Designing a nanobody against a DUF177 domain-containing protein

The target is a DUF177 domain-containing protein from Bacteria candidate phyla, possibly a single domain of it: MKVDVSKLISKEVSATSEHGLDEEVAIPDRNSAQIQGKVLLTRLDQSILAKFDITASLNLNCDKCLESFREQLPLSFDREYSLVPSDDPEVLAVGDGELDTDLAIAQEVSISLPLQVVCKPDCKGLDPTTGENLNLTEA

The starting nanobody, numbered sequentially rather than by an antibody scheme, was: QVQLAESGGGLVQPGGSLRLSCSASGGFDNSYYTGWYRQAPGKQRELVASISNGISGSTNYADSVKGRFTISRDNVEKRVYLEMNNLKPEDTAVYYCNALIDFEFYWGQGTQVTVSS

Predicted complex (target, then binder):
Amino acid sequence: MKVDVSKLISKEVSATSEHGLDEEVAIPDRNSAQIQGKVLLTRLDQSILAKFDITASLNLNCDKCLESFREQLPLSFDREYSLVPSDDPEVLAVGDGELDTDLAIAQEVSISLPLQVVCKPDCKGLDPTTGENLNLTEA
Amino acid sequence: QVQLAESGGGLVQPGGSLRLSCSASGGFDNSYYTGWYRQAPGKQRELVASISNGISGSTNYADSVKGRFTISRDNVEKRVYLEMNNLKPEDTAVYYCNALIDFEFYWGQGTQVTVSS
Repeated sequence: MKVDVSKLISKEVSATSEHGLDEEVAIPDRNSAQIQGKVLLTRLDQSILAKFDITASLNLNCDKCLESFREQLPLSFDREYSLVPSDDPEVLAVGDGELDTDLAIAQEVSISLPLQVVCKPDCKGLDPTTGENLNLTEA
Repeated sequence: QVQLAESGGGLVQPGGSLRLSCSASGGFDNSYYTGWYRQAPGKQRELVASISNGISGSTNYADSVKGRFTISRDNVEKRVYLEMNNLKPEDTAVYYCNALIDFEFYWGQGTQVTVSS
């Protein structure tokens, strides 16, 4: 989401604004995530500090049984956005009075996913001989 | 609650030097931002200098103090300093530190700096 921060920039240090997030964000090497929550922006003298409280919902494939399932990730994190130009490509910056939340969210979702994704804690996986989903054979 | 305390103010002649210190009851390890502000009689409070623990650990100075004042942080002593050199009568003010700790701003009570012959 692009947030207009020109009014916040004109205010003194310590000023805040809160914005709702309800959007879809592309996640590298994954399906898009649906984002719901809020971001609190705090004006500093050369930056804006963003505190995110969001839930990311996305479709994943289970690494044990291969079934598609929907995962919800509650995420609470902060990111600093520079008001001063920087040559460092890893520095998030405000451009033309706009703060873009998408890259920060995509990065945090990517690092929050486990290396092995499972649909449920007690997933039985596949039969090593037949390849059948063992979760479906229980009454 | 965090408590901020300033020290090091006083009376000094033009051209003199002072070192202000700000302490926080829990230290500055959790501080994203610390700044020094000043307020002269009949004027609005203004930024003097700031230091952040952000991407670059950057410092910022008001134009009126660049080259004369230096902000620094000492995590061992749990203090933030403002070193003021070549002081001028227009630097006369109450100096306040502030800090953003756990997403809340705290202000000290202030310390008087008077630059006079």

All structures and changes in binding described here were computed, and none was measured.

1. F105Y was predicted to weaken binding greatly. In the starting design, Phe105 of CDR3 lay against the target's Val13, Ser14, Thr42 and Leu44, whereas the variant could not be placed reliably. Tyrosine adds only a hydroxyl, so this partly hydrophobic patch may have lacked room or a partner for it.

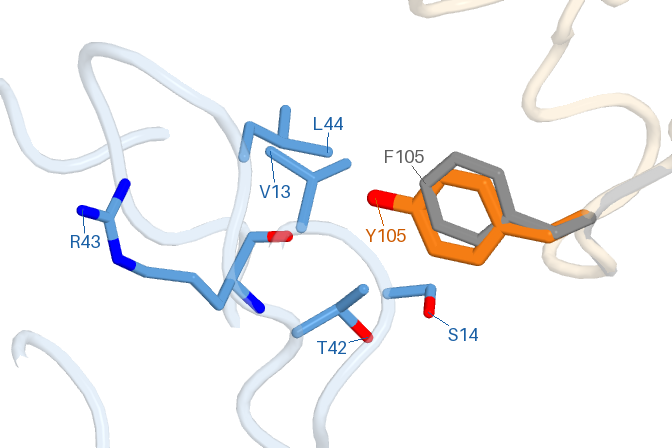
F105Y overlaid on the earlier design's pose near target Val13, Ser14, Thr42 and Leu44, with the old side chain gray, the new one orange and target residues blue. Only one of the repeated predictions is pictured each time, with dashes for its possible hydrogen bonds; the text follows the consensus of the predictions, so the two can differ.

2. S50T+I55V+F105L also produced a large predicted loss. In CDR2, Ser50 had hydrogen-bonded to target Asp45, while Ile55 had touched target Val91 and made a backbone hydrogen bond to Glu80. The Phe105 ring was replaced too. With no dependable pose for the variant, the loss could not be assigned to one substitution.

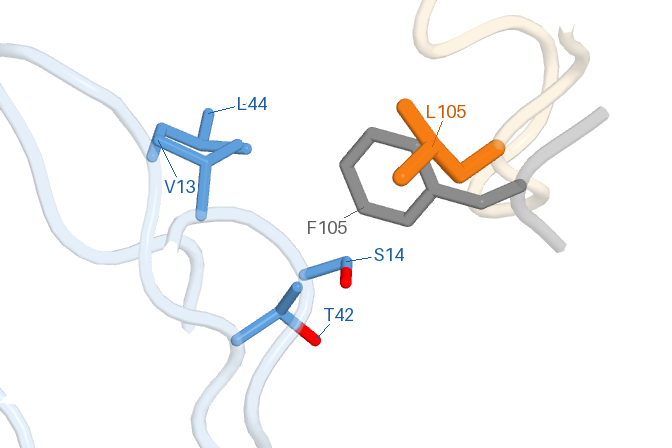
F105L beside target Val13, Ser14, Thr42 and Leu44.

3. With S50Q, computed binding went down, and the model settled on no clear binding arrangement. Glutamine can form hydrogen bonds, but it is much longer than serine and probably could not reproduce the short link to target Asp45.

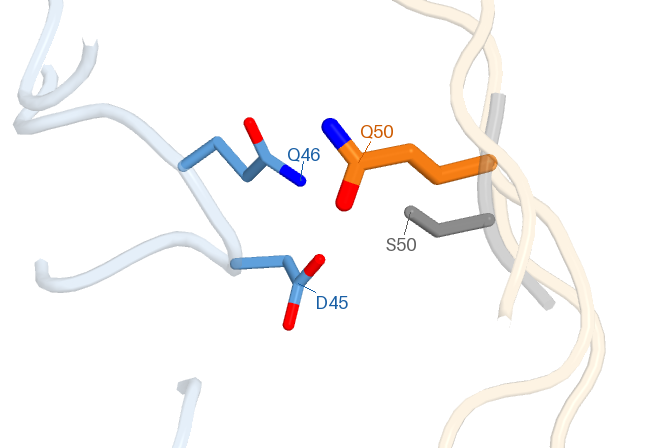
S50Q near target Asp45 and Gln46.

4. Y32N left predicted binding essentially unchanged. Tyr32 of CDR1 had rested on target Leu49, and the smaller, polar asparagine did so too. The aromatic ring appeared dispensable here.

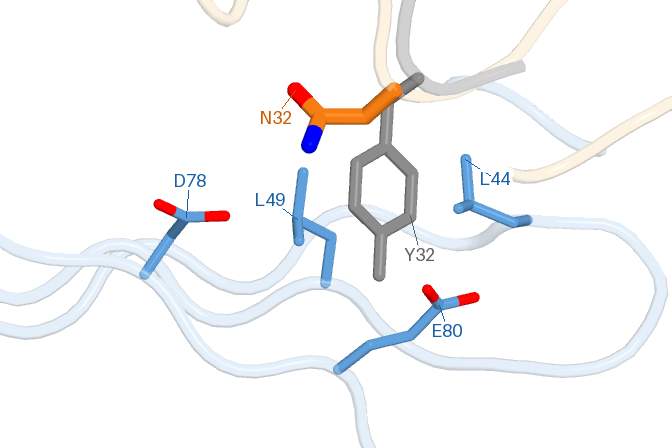
Y32N with target Leu44, Leu49, Asp78 and Glu80.

5. Y32W likewise came out level in the prediction. Tryptophan kept the contact with target Leu49 but found no new partner, suggesting that size mattered little at this position. The starting design remained the running best.

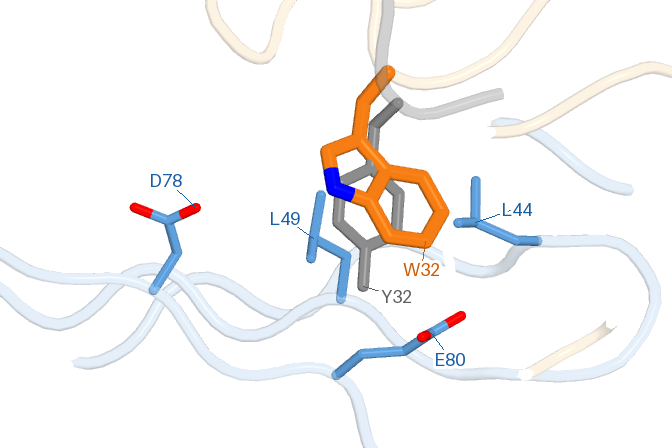
Y32W with target Leu44, Leu49, Asp78 and Glu80.

6. L100N underperformed badly in silico. Leu100 of CDR3 had only grazed the target's Leu44 and Leu49, yet the variant had no trustworthy pose. Such light contact hardly explained the loss. A polar amide may have been costly beside those leucines, or may have unsettled the loop.

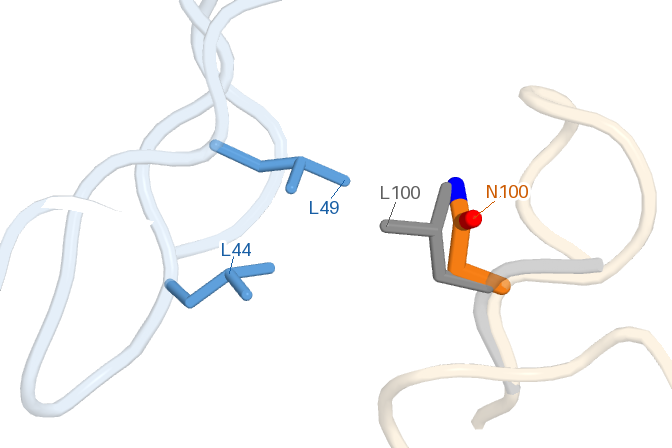
L100N overlaid on the earlier design's pose, near target Leu44 and Leu49.

7. Y32K was predicted to strengthen binding. Where tyrosine had leaned on target Leu49, lysine formed a salt bridge with target Asp78. A positive charge, which asparagine and tryptophan lacked, seemed to suit this acidic neighbor. The nanobody's Arg45 also gained a salt bridge with target Glu12. This variant became the running best.

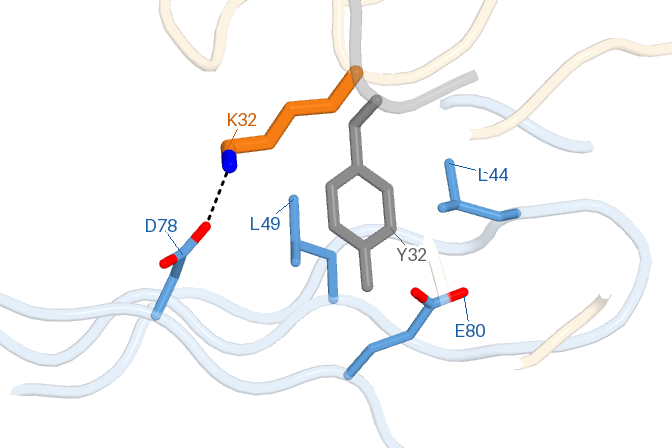
Y32K with target Leu44, Leu49, Asp78 and Glu80.

8. G54R+I55W+F103M made no appreciable difference to computed binding. In CDR2, Arg54 lay against target Glu80, which glycine had only brushed, but Trp55 lost the backbone hydrogen bond to Glu80 and scarcely reached target Val91. In CDR3, Met103 preserved phenylalanine's contacts with target Leu49, Lys51 and Asp78, while the nanobody's Phe105 slipped off target Thr42. Gains and losses may have cancelled, and none of these substitutions was kept.

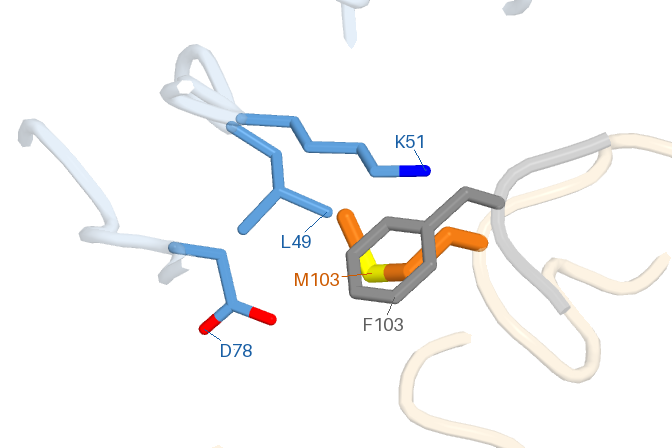
F103M beside target Leu49, Lys51 and Asp78.

9. L100V performed about as well as the running best in silico and was set aside. Valine still made glancing contact with target Leu44 and Leu49. Elsewhere, the nanobody's Ser52 gained a hydrogen bond to target Glu80, and its Phe105 lost contact with target Thr42. Alongside L100N, this suggested that nonpolar character mattered more than length at position 100.

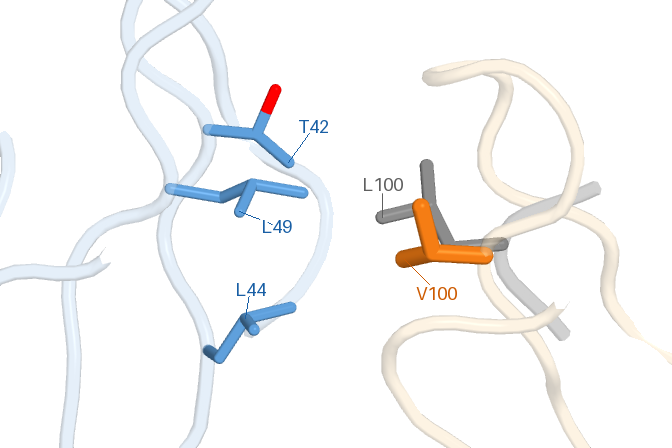
L100V near target Thr42, Leu44 and Leu49.

10. S50T, now alone, came out behind in the prediction, with no reliable pose. Threonine retains the hydroxyl that serine offered to target Asp45, but adds a methyl branch. Since glutamine had also fared poorly, the site probably left little space for anything larger than serine.

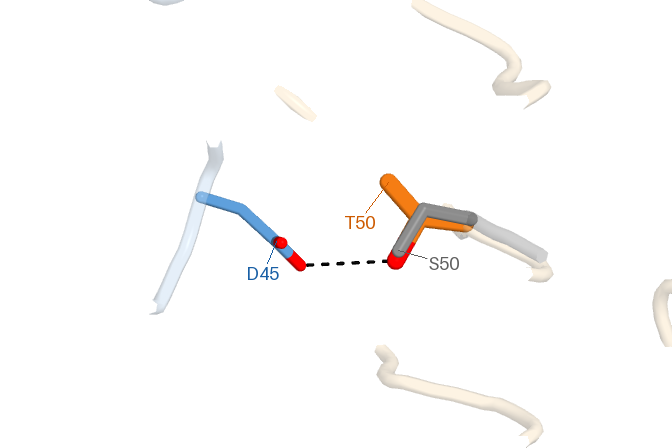
S50T next to target Asp45.

11. For Y33H+S50N+F103N, computed binding fell sharply. Tyr33 of CDR1 had contacted target Leu44 and, like Ser50, hydrogen-bonded to target Asp45. Phe103 had covered target Leu49, Lys51 and Asp78. Disturbing both regions plausibly removed too much support, but the variant's placement was uncertain and the individual effects could not be separated.

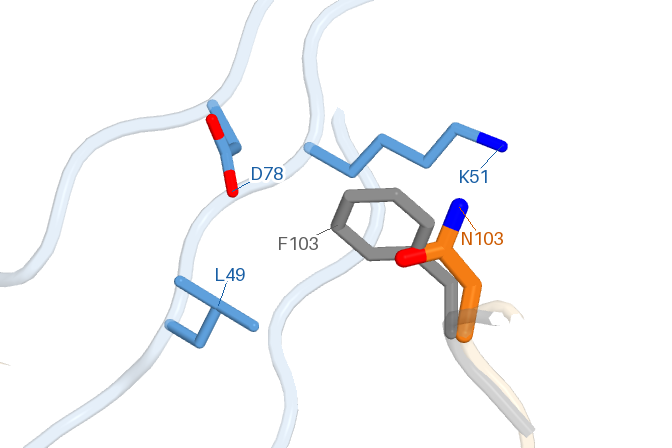
F103N overlaid on the earlier design's pose, near target Leu49, Lys51 and Asp78.

12. F103Y yielded a predicted gain. The ring stayed against target Leu49, Lys51 and Asp78, and tyrosine added a hydrogen bond to Asp78, although the nanobody's Phe105 lost contact with target Leu44. The added hydroxyl, so costly in the prediction at position 105, apparently had a suitable partner here. Tyr103 joined Lys32 in the running best.

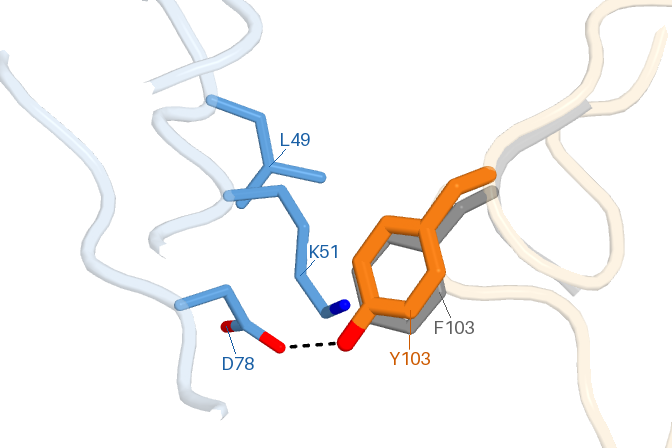
F103Y beside target Leu49, Lys51 and Asp78.

13. G54R+I55R+N98S outperformed the running best in silico, and all three substitutions were carried forward. Arg54 hydrogen-bonded to target Gln46 and engaged target Glu80 through packing and a backbone hydrogen bond. Arg55 traded isoleucine's contact with target Val91 for salt bridges to target Asp88 and Glu90. In CDR3, Ser98 gave up asparagine's faint contact with target Val13. The nanobody's Phe105 regained target Leu44, while its Trp107 left Val13. Positive charge facing an acidic surface was a plausible explanation, but no substitution was tested alone, and G54R had brought no net gain in variant 8.

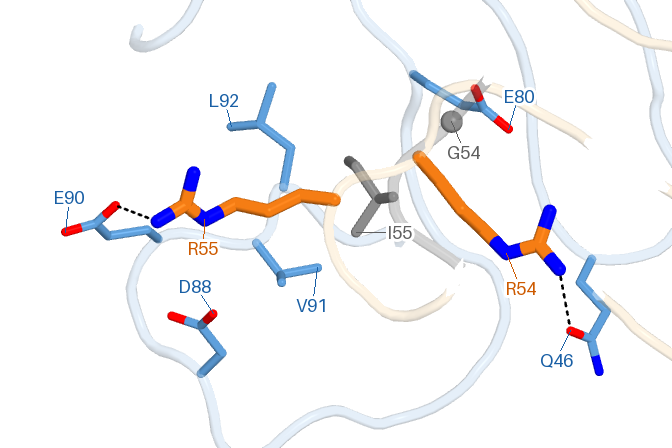
G54R and I55R with target Gln46, Glu80, Asp88, Glu90, Val91 and Leu92.

14. With S31L, computed binding went up, giving a new running best. Neither serine nor leucine at this CDR1 position made steady contact with the target, so direct interactions did not explain the gain. The nanobody's Leu100, however, now sat against target Thr42 and Leu49, hinting at an indirect effect on loop arrangement.

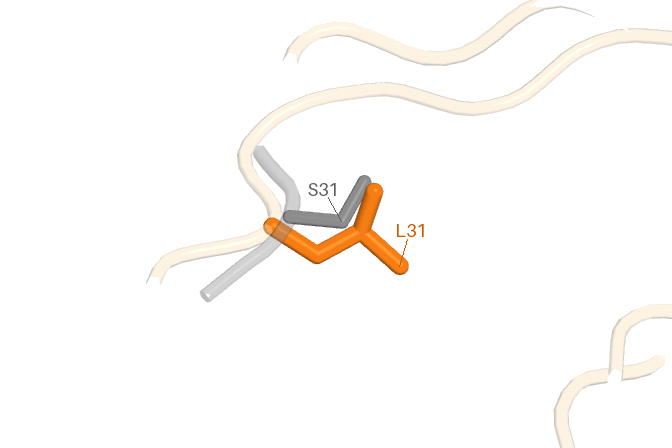
S31L, with no target residue close enough to be drawn.

15. Y103H led to a large predicted loss and was not kept. Histidine still touched target Lys51 and hydrogen-bonded to Asp78, but it no longer covered target Leu49. The nanobody's Lys32 also stopped packing against Asp78. Phenylalanine, methionine and tyrosine had all reached Leu49, suggesting that the hydrogen bond could not replace this hydrophobic contact.

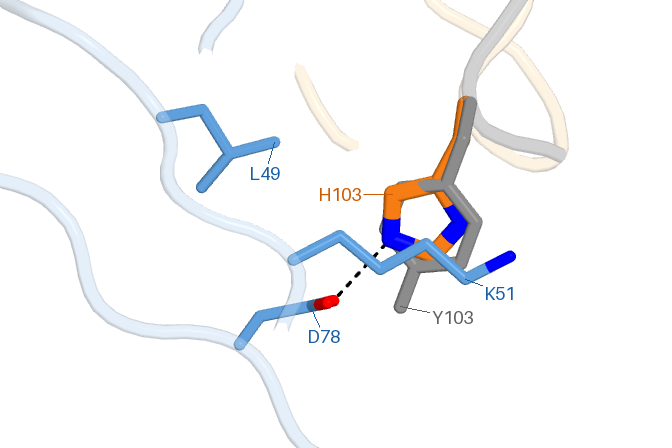
Y103H beside target Leu49, Lys51 and Asp78.

The best design overall was variant 14, which carried S31L+Y32K+G54R+I55R+N98S+F103Y. It had a confidently modelled interface and came out far ahead of the starting design in the prediction.

Its sequence was: QVQLAESGGGLVQPGGSLRLSCSASGGFDNLKYTGWYRQAPGKQRELVASISNRRSGSTNYADSVKGRFTISRDNVEKRVYLEMNNLKPEDTAVYYCSALIDYEFYWGQGTQVTVSS

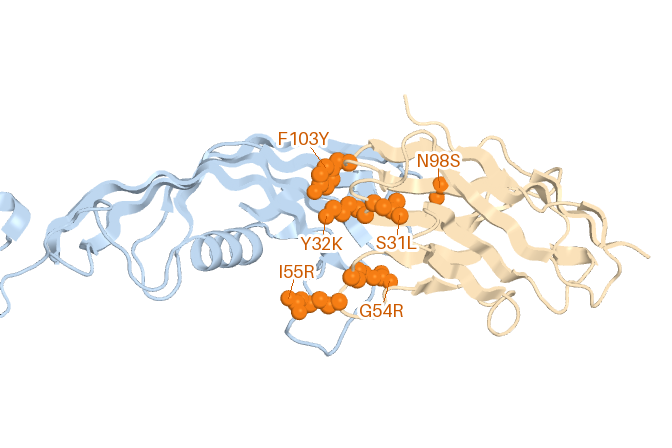
The whole final complex, with the target pale blue, the nanobody pale orange and the side chains that differ from the start shown as orange spheres.

Against this target, the predictions favored nonpolar coverage combined with well-placed polar groups. The nanobody's Phe105 covered target Val13, Ser14 and Leu44, with framework Tyr37 also touching Val13. A nonpolar side chain at position 100 suited the area around target Thr42 and Leu49. Position 103 did best with tyrosine, which both covered target Leu49 and hydrogen-bonded to Asp78, and position 32 did best with lysine, which paired with the same aspartate.

Target Asp45 was held by hydrogen bonds from the nanobody's Tyr33, Ser50 and Asn60, while Ser52 and Arg54 engaged target Glu80. The CDR2 arginines were favored only as part of a group of substitutions, and the Arg55 salt bridges were not among the final design's contacts. Leucine at position 31 seemed to help indirectly. The predictions argued against enlarging Ser50, adding a hydroxyl to Phe105, putting a polar amide at position 100, or choosing a side chain at position 103 that leaves target Leu49 uncovered.